The starting design is a 66-residue minibinder modelled against an alpha/beta fold hydrolase from Chryseobacterium. The target sequence used here may represent just one domain of that protein.

Target: EKMVVASAFYKRSGMIDGFFEGMQEATFDTMPEPFKINFLNLNPDFSKLENLFDKDCKRMQTFEDWDDEVLTSVHSPVLFISGDKDVMKPEHTVAMWRLVKNSQLMILPATHGTYMMADFDGSMDVDLIDFTVKEIENFLNK

Starting design: LSEPEDEIPDDDGVPMPADIVIYLEDGNYVLEVYPWNSDKFVFRVVAKSLREALDTFYEEFLEKRR

Predicted complex (target, then binder):
Amino acid sequence: EKMVVASAFYKRSGMIDGFFEGMQEATFDTMPEPFKINFLNLNPDFSKLENLFDKDCKRMQTFEDWDDEVLTSVHSPVLFISGDKDVMKPEHTVAMWRLVKNSQLMILPATHGTYMMADFDGSMDVDLIDFTVKEIENFLNK
Amino acid sequence: LSEPEDEIPDDDGVPMPADIVIYLEDGNYVLEVYPWNSDKFVFRVVAKSLREALDTFYEEFLEKRR
Repeated sequence: EKMVVASAFYKRSGMIDGFFEGMQEATFDTMPEPFKINFLNLNPDFSKLENLFDKDCKRMQTFEDWDDEVLTSVHSPVLFISGDKDVMKPEHTVAMWRLVKNSQLMILPATHGTYMMADFDGSMDVDLIDFTVKEIENFLNK
Repeated sequence: LSEPEDEIPDDDGVPMPADIVIYLEDGNYVLEVYPWNSDKFVFRVVAKSLREALDTFYEEFLEKRR
């Protein structure tokens, strides 16, 4: 069955420099204020926010690289999508695309998820989102 | 407004760091949100159009977490 996979990674080295070190050292109380503000815009309840942050950090700290075979064994059609300013390197998304033989690639001028949805401040790049939606529909309906 | 009637320590606490997977099932678009480094989705919507699925995701998942 065809699927679209957006904003994925499979190896620690695929993330921008310092990403995992930041997750390892981060606590809610020690987060730089700009990151706290961003997080609070998403989750205004402080007690829930601390639990979510801690759970996410712990989950990410245990990430172990996937073997390439996990990807090379995929025979179903895949469309990979990522933003070129996301936290995974564009080269990493290209590498995933090359490992899945039956796949296509979209690297878009966007940050995390903003090629499909509003940013945290509510702003939307409507033209880019419309483009992404059309391409996903074309891919899935072929 | 919401009282702290329950802490929700597991499963529904996914922030934006997540994979989005989209596919067709029985002629409907399915959108699933998987937290990075997790094999379980924390949000799933089925809709007749992709735009509707995305709108629902934004309104129900992201807005409610604000």

The binder lays its second strand alongside a strand of the target, with backbone hydrogen bonds from binder Ile20 and Ile22 to target Ala6 and Val4, respectively. In a binder loop, Trp36 sits among target Phe9, Met15, Phe19, Met60, Val87, Met88 and His112. The binder's helix rests Leu54, Phe57 and Tyr58 on the target loop from Met116 to Ala118, while binder Leu24, Tyr29, Leu50 and Arg51 meet the target's C-terminal helix. All structures and outcomes described here are computed predictions, not laboratory measurements.

## Mutant 1: E25K

E25K, made on the starting design, leaves computed binding about where it was. Neither glutamate nor lysine keeps a stable contact with the target from this position in the binder's second strand, which may be why the charge reversal is tolerated. The binder shifts on the target, but the starting design remains the current lead.

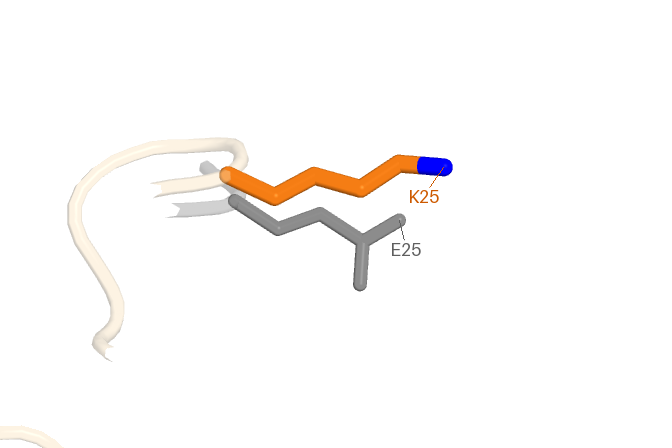
The E25K site, with the old side chain in gray, the new one in orange and no target residue near enough to appear in blue. These views use one predicted model apiece and draw its polar contacts as dashes; the discussion ignores those that don't recur across predictions.

## Mutant 2: Y23I

Y23I is predicted to make little difference and is not kept. Isoleucine lies against target Met3 as tyrosine did, and in the shifted pose binder Leu24 reaches target Asn141. This second-strand position apparently does not need an aromatic ring.

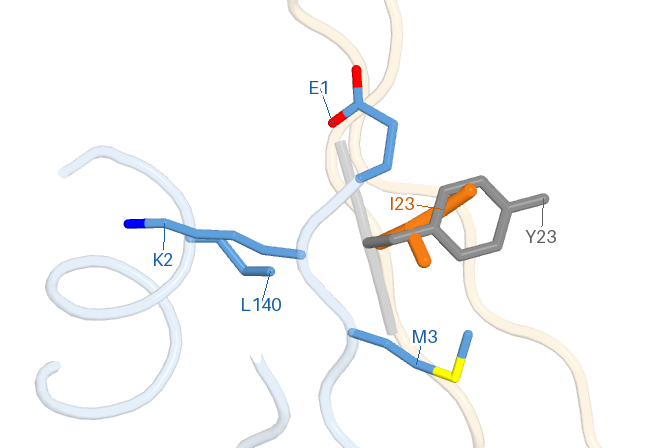
Y23I beside target Glu1, Lys2, Met3 and Leu140.

## Mutant 3: P35Q

With P35Q, computed binding holds steady, and the current lead keeps its proline. Either residue, in the binder's third strand, rests against target Arg59. The pose moves and binder Met16 loses its backbone hydrogen bond to target His112, at no evident net cost.

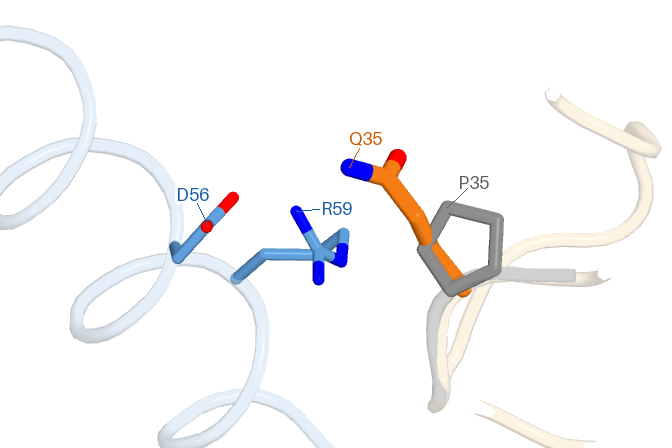
P35Q with target Asp56 and Arg59.

## Mutant 4: D10E

D10E has no clear effect on predicted binding and is set aside. Binder Asp10, in a loop, only grazes target Lys55, and the longer glutamate finds no lasting partner. The edit conserves the charge at a site with little contact to lose.

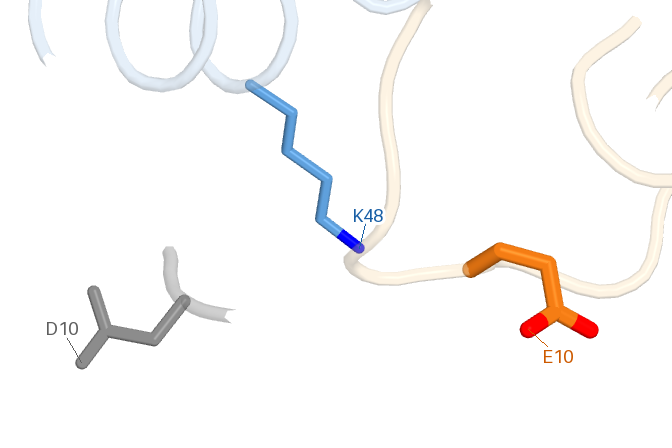
D10E near target Lys48, with the old binder superimposed on the new pose.

## Mutant 5: I22V

Computed binding is essentially unchanged by I22V, so isoleucine stays. Valine preserves the backbone hydrogen bond to target Val4 but, being a carbon smaller, gives up the contact with target Ile136. As the pose adjusts, binder Pro17 meets target Asp56 and binder Trp36 parts from target Phe19. Both side chains are beta-branched and suit a strand, suggesting that some packing can be spared while the pairing holds.

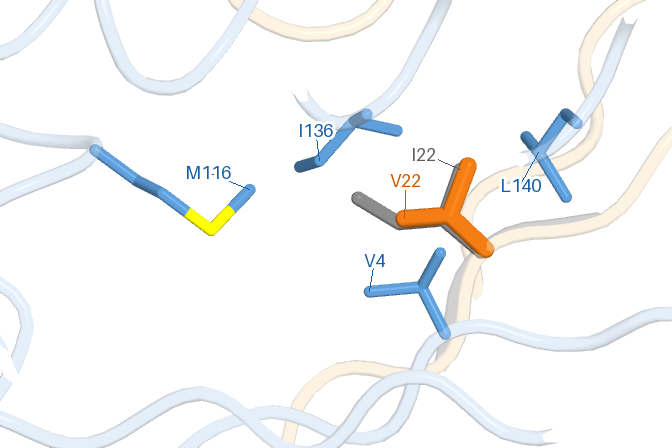
I22V among target Val4, Met116, Ile136 and Leu140.

## Mutant 6: P17F

P17F is predicted to improve binding, and this mutant becomes the current lead. At the start of the binder's second strand, proline only brushes target Arg59 and His112. Phenylalanine also makes light contacts, now with target Phe19, Met23, Asp56 and His112. Nearby, binder Met16 gains packing with target Met31 and a backbone hydrogen bond to target Asp56, and binder Ile20 reaches target Met117, although binder Trp36 loses touch with target Phe19.

An aromatic ring suits nonpolar neighbours, and replacing proline also frees the backbone. Since the ring's own contacts are faint, part of the benefit may come from how the surrounding segment settles.

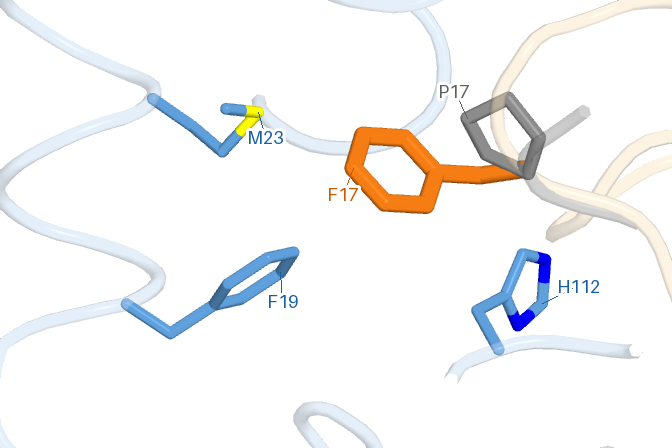
P17F with target Phe19, Met23 and His112.

## Mutant 7: R65K

R65K neither raises nor lowers computed binding appreciably, and it is not carried forward. In the current lead, Arg65 in the binder's tail lies against target Leu42 and Asn43. Lysine keeps the positive charge but makes no persistent contact, so that packing probably contributes little.

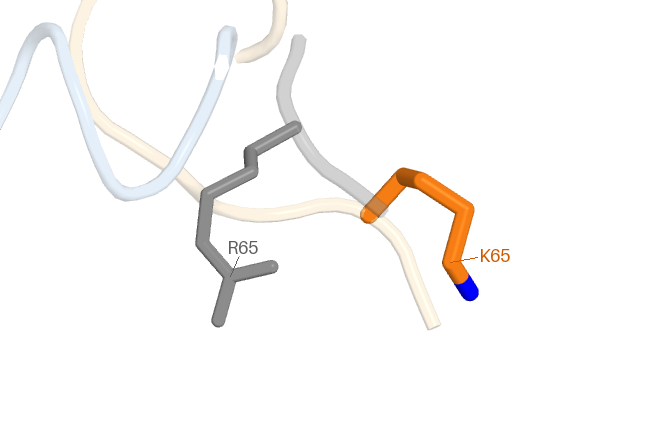
R65K, with the old binder overlaid on the new pose and no target residue close enough to draw.

## Mutant 8: D19S

With D19S, computed binding goes up, and the current lead now carries P17F+D19S. Serine keeps the second strand's contact with target Ala8 and adds a hydrogen bond to the backbone of target Ser7. Binder Pro15 and Phe17 settle against target Leu52 and Asp56, respectively, while binder Arg65 leaves target Leu42.

The edit adds a hydrogen-bond donor, removes a charge and replaces a residue that is generally unfavorable in strands. This comparison alone cannot separate those effects.

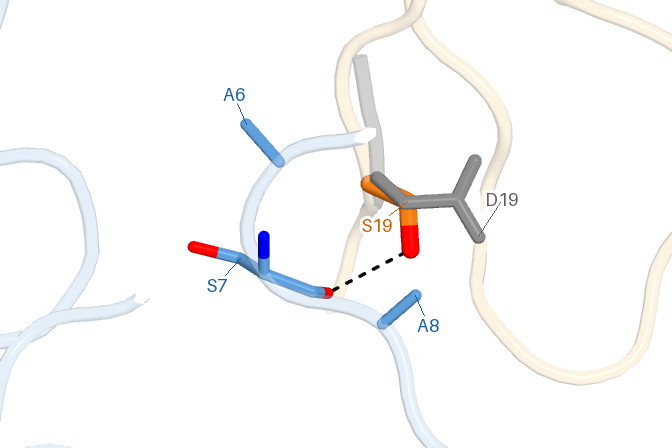
D19S alongside target Ala6, Ser7 and Ala8.

## Mutant 9: A18Y

A18Y leaves predicted binding level with the current lead and is not adopted. Alanine, in the second strand, scarcely reaches target Ser7 and His112. Tyrosine lies against target His112 and Met117 and makes a backbone hydrogen bond to the histidine. The contacts do not explain why this fuller fit brings no gain.

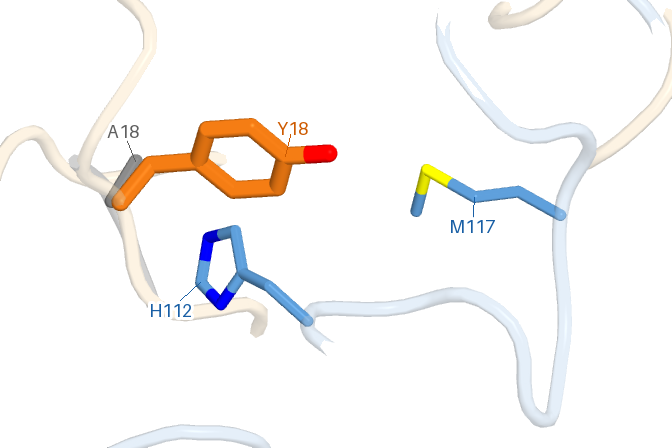
A18Y with target His112 and Met117.

## Mutant 10: W36A

W36A is predicted to impair binding, so the current lead retains tryptophan. Binder Trp36 contacts target Phe9, Met15, Met60, Val87, Met88 and His112, hydrogen-bonds to the backbone of target Ser7, and uses its own backbone to bond to target Arg59. Alanine retains only the contacts with target Phe9 and Met60.

The neighbours rearrange too: binder Asn37 trades its hydrogen bond to the backbone of target Arg59 for one to target Trp66, and binder Phe17 exchanges target Asp56 for Val87. The likely problem is that a methyl group cannot fill the largely hydrophobic pocket that the indole occupied.

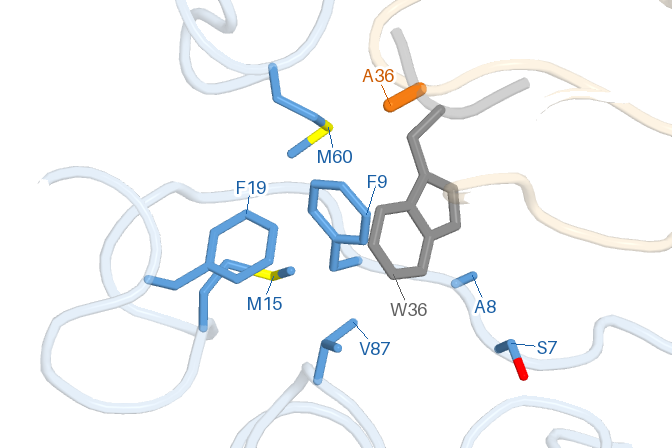
W36A amid target Ser7, Ala8, Phe9, Met15, Phe19, Met60 and Val87.

## Mutant 11: L62W

Predicted binding hardly moves with L62W, and leucine is retained. From the binder's helix, Leu62 makes glancing contact with target Asn38 and Leu42, whereas tryptophan leans on target Phe35 and Phe120. The aromatic partners look suitable, yet the contacts give no clear reason for the lack of benefit.

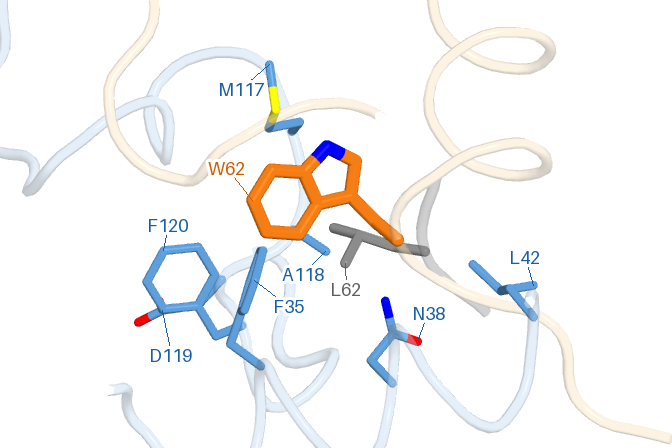
L62W with nearby target residues, including Phe35, Asn38, Leu42 and Phe120.

## Mutant 12: I22P

With I22P, computed binding goes down sharply, and the edit is dropped. Proline still touches target Val4 and Ile136, but the backbone hydrogen bond to Val4 and the contact with target Met116 disappear. Along the same strand, binder Ser19 loses target Ser7 and Ala8, and binder Phe17 loses target Asp56. New contacts elsewhere, such as binder Met16 with target Phe53, do not compensate.

Proline has no amide hydrogen to donate, and its ring fits poorly in a regular strand. Because valine kept the backbone bond and was tolerated in the starting design, disrupted strand pairing is the most plausible cause.

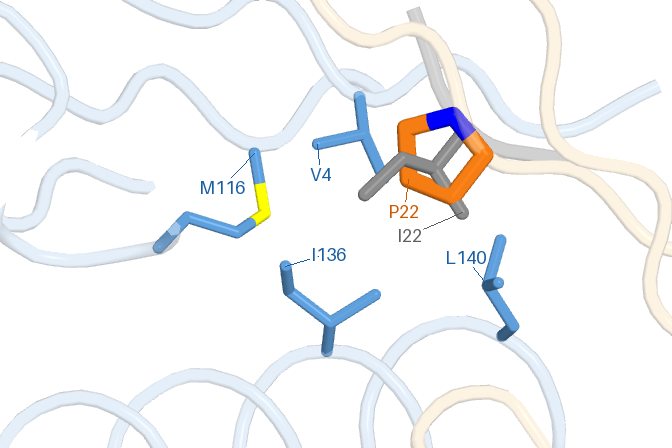
I22P among target Val4, Met116, Ile136 and Leu140.

## Mutant 13: W36P

W36P lowers computed binding and leaves the current lead in place. Proline contacts target Phe9, Arg59, Met60 and Phe63, but lacks tryptophan's hydrogen bonds and its reach to target Met15, Val87, Met88 and His112. Binder Ser19 also loses its bond to target Ser7. Taken with alanine, this suggests that nonpolar character alone is insufficient here, though the value of the indole's size cannot be separated from that of its hydrogen bond.

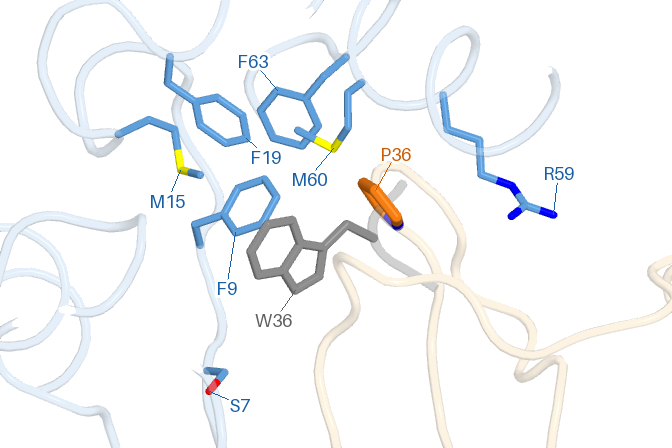
W36P with target Ser7, Phe9, Met15, Phe19, Arg59, Met60 and Phe63.

## Mutant 14: L62F

The L62F mutant is predicted to bind about as well as the current lead, which stands. In place of leucine's light contacts, phenylalanine meets target Asn38, Ala118, Asp119 and Phe120, while binder Tyr58 loses target Met124. As with tryptophan, extra aromatic surface at this end of the helix seems to offer no net advantage.

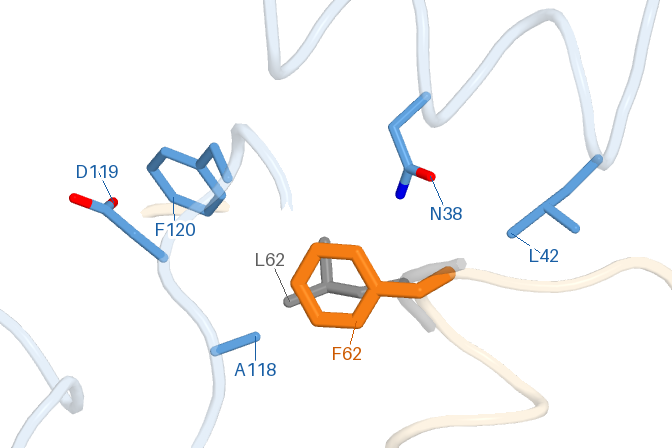
L62F near target Asn38, Leu42, Ala118, Asp119 and Phe120.

## Mutant 15: E63F

E63F produces no real change in computed binding and is not kept. Just beyond the binder's helix, Glu63 makes a backbone hydrogen bond to target Asn38 and also bonds to target Asn41. Phenylalanine replaces these with a contact to target Gly122. The polar bonds may be worth little in competition with water, or the new packing may offset their loss.

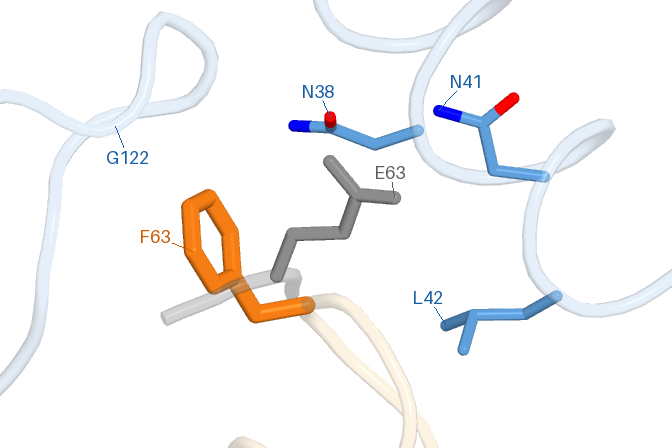
E63F with target Asn38, Asn41, Leu42 and Gly122.

## Mutant 16: L62V

For L62V, predicted binding stays much the same, as does the current lead. Where leucine skims target Asn38 and Leu42, valine makes a backbone hydrogen bond to Asn38. With valine, phenylalanine and tryptophan all comparable to leucine, this position appears indifferent to the size of a hydrophobic side chain.

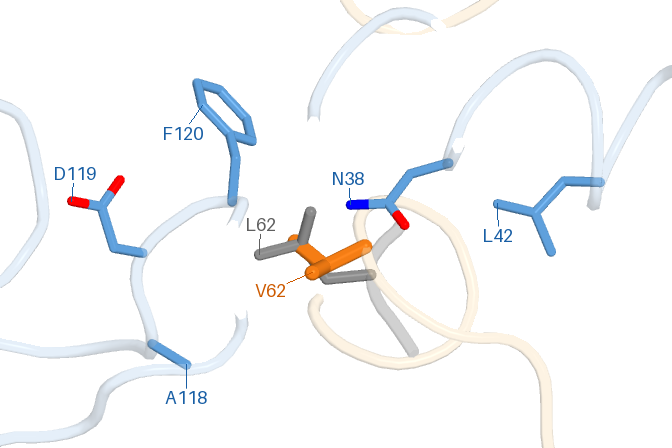
L62V near target Asn38, Leu42, Ala118, Asp119 and Phe120.

## Mutant 17: S19E

S19E is predicted to be roughly neutral for binding, so serine stays. Glutamate still contacts target Ala8 but lacks the hydrogen bond to target Ser7. Binder Ala18 gains a backbone bond to target His112, while binder Asp12 loses its salt bridge to target Lys55, and binder Pro15 and Phe17 part from target Leu52 and Asp56.

Since glutamate restores the charge and drops the Ser7 bond without a clear penalty, neither feature readily explains the D19S result. A drawback specific to aspartate, perhaps its low strand propensity, fits all three residues better.

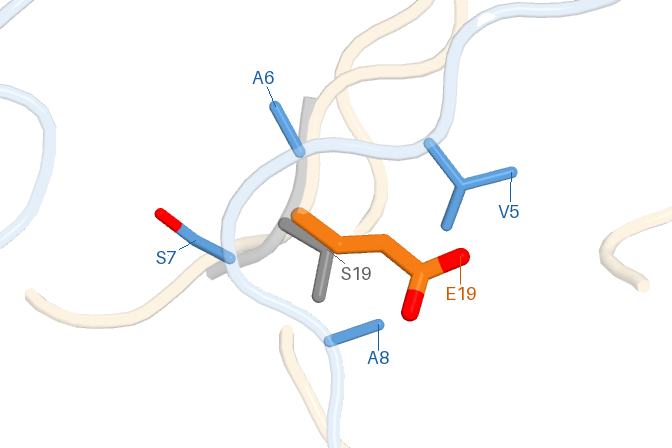
S19E alongside target Val5, Ala6, Ser7 and Ala8.

## Mutant 18: D6I

D6I is predicted to improve binding and joins the current lead. Neither residue, in the binder's first strand, holds a contact with the target. Elsewhere, binder Met16 loses its backbone hydrogen bond to target Asp56, and binder Tyr58 loses target Met124, so the contacts do not account for the gain. Isoleucine favors strands and might steady the binder's own fold, but that is conjecture.

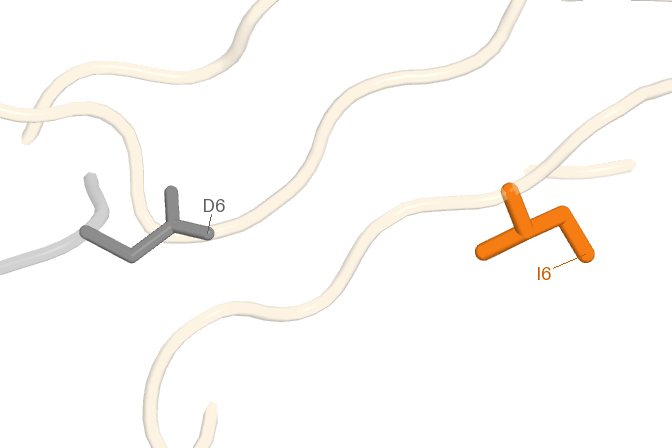
D6I, with the old binder superimposed on the new pose and no target residue within drawing range.

## The final design and what the target favors

The best design overall is D6I+P17F+D19S. It is predicted to bind far better than the starting design, and its interface is modelled with confidence.

Final design: LSEPEIEIPDDDGVPMFASIVIYLEDGNYVLEVYPWNSDKFVFRVVAKSLREALDTFYEEFLEKRR

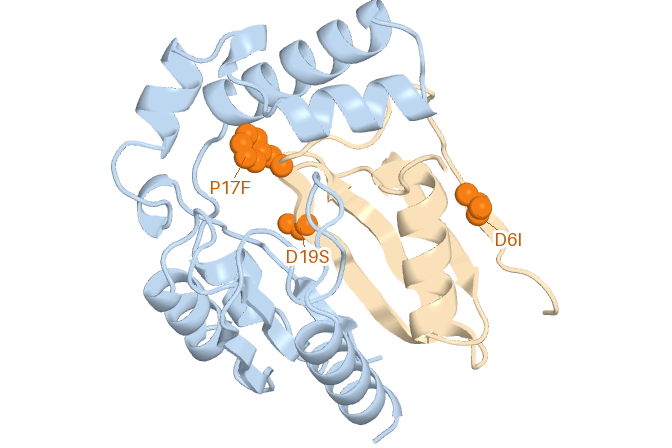
The whole final complex, with the target in pale blue, the binder in pale orange and the side chains changed by D6I+P17F+D19S as orange spheres.

The predictions favor a binder that pairs a strand with target Val4 and Ala6 and fills the pocket around target Phe9 and Met60. Binder positions 20 and 22 carry the pairing, and either isoleucine or valine serves at 22. Tryptophan at binder position 36 supplies the pocket with both bulk and a hydrogen bond. Phenylalanine is preferred to proline at binder position 17, where it finally rests on target Phe19, Met23 and Asp56. Serine or glutamate suits binder position 19, and isoleucine suits position 6, away from the interface.

Binder Met16, Tyr29, Leu50, Leu54, Phe57 and Tyr58 provide further packing in the model, with polar contacts from binder Asp11, Asp12, Asn37 and Arg51, although no mutant tests them. The substitutions tried at binder positions 10, 18, 23, 25, 35, 62, 63 and 65 make little predicted difference, even when they add contacts. What the predictions disfavor in the binder is aspartate at 6 or 19, a small residue such as alanine or proline at 36 and, above all, proline at 22 in the paired strand.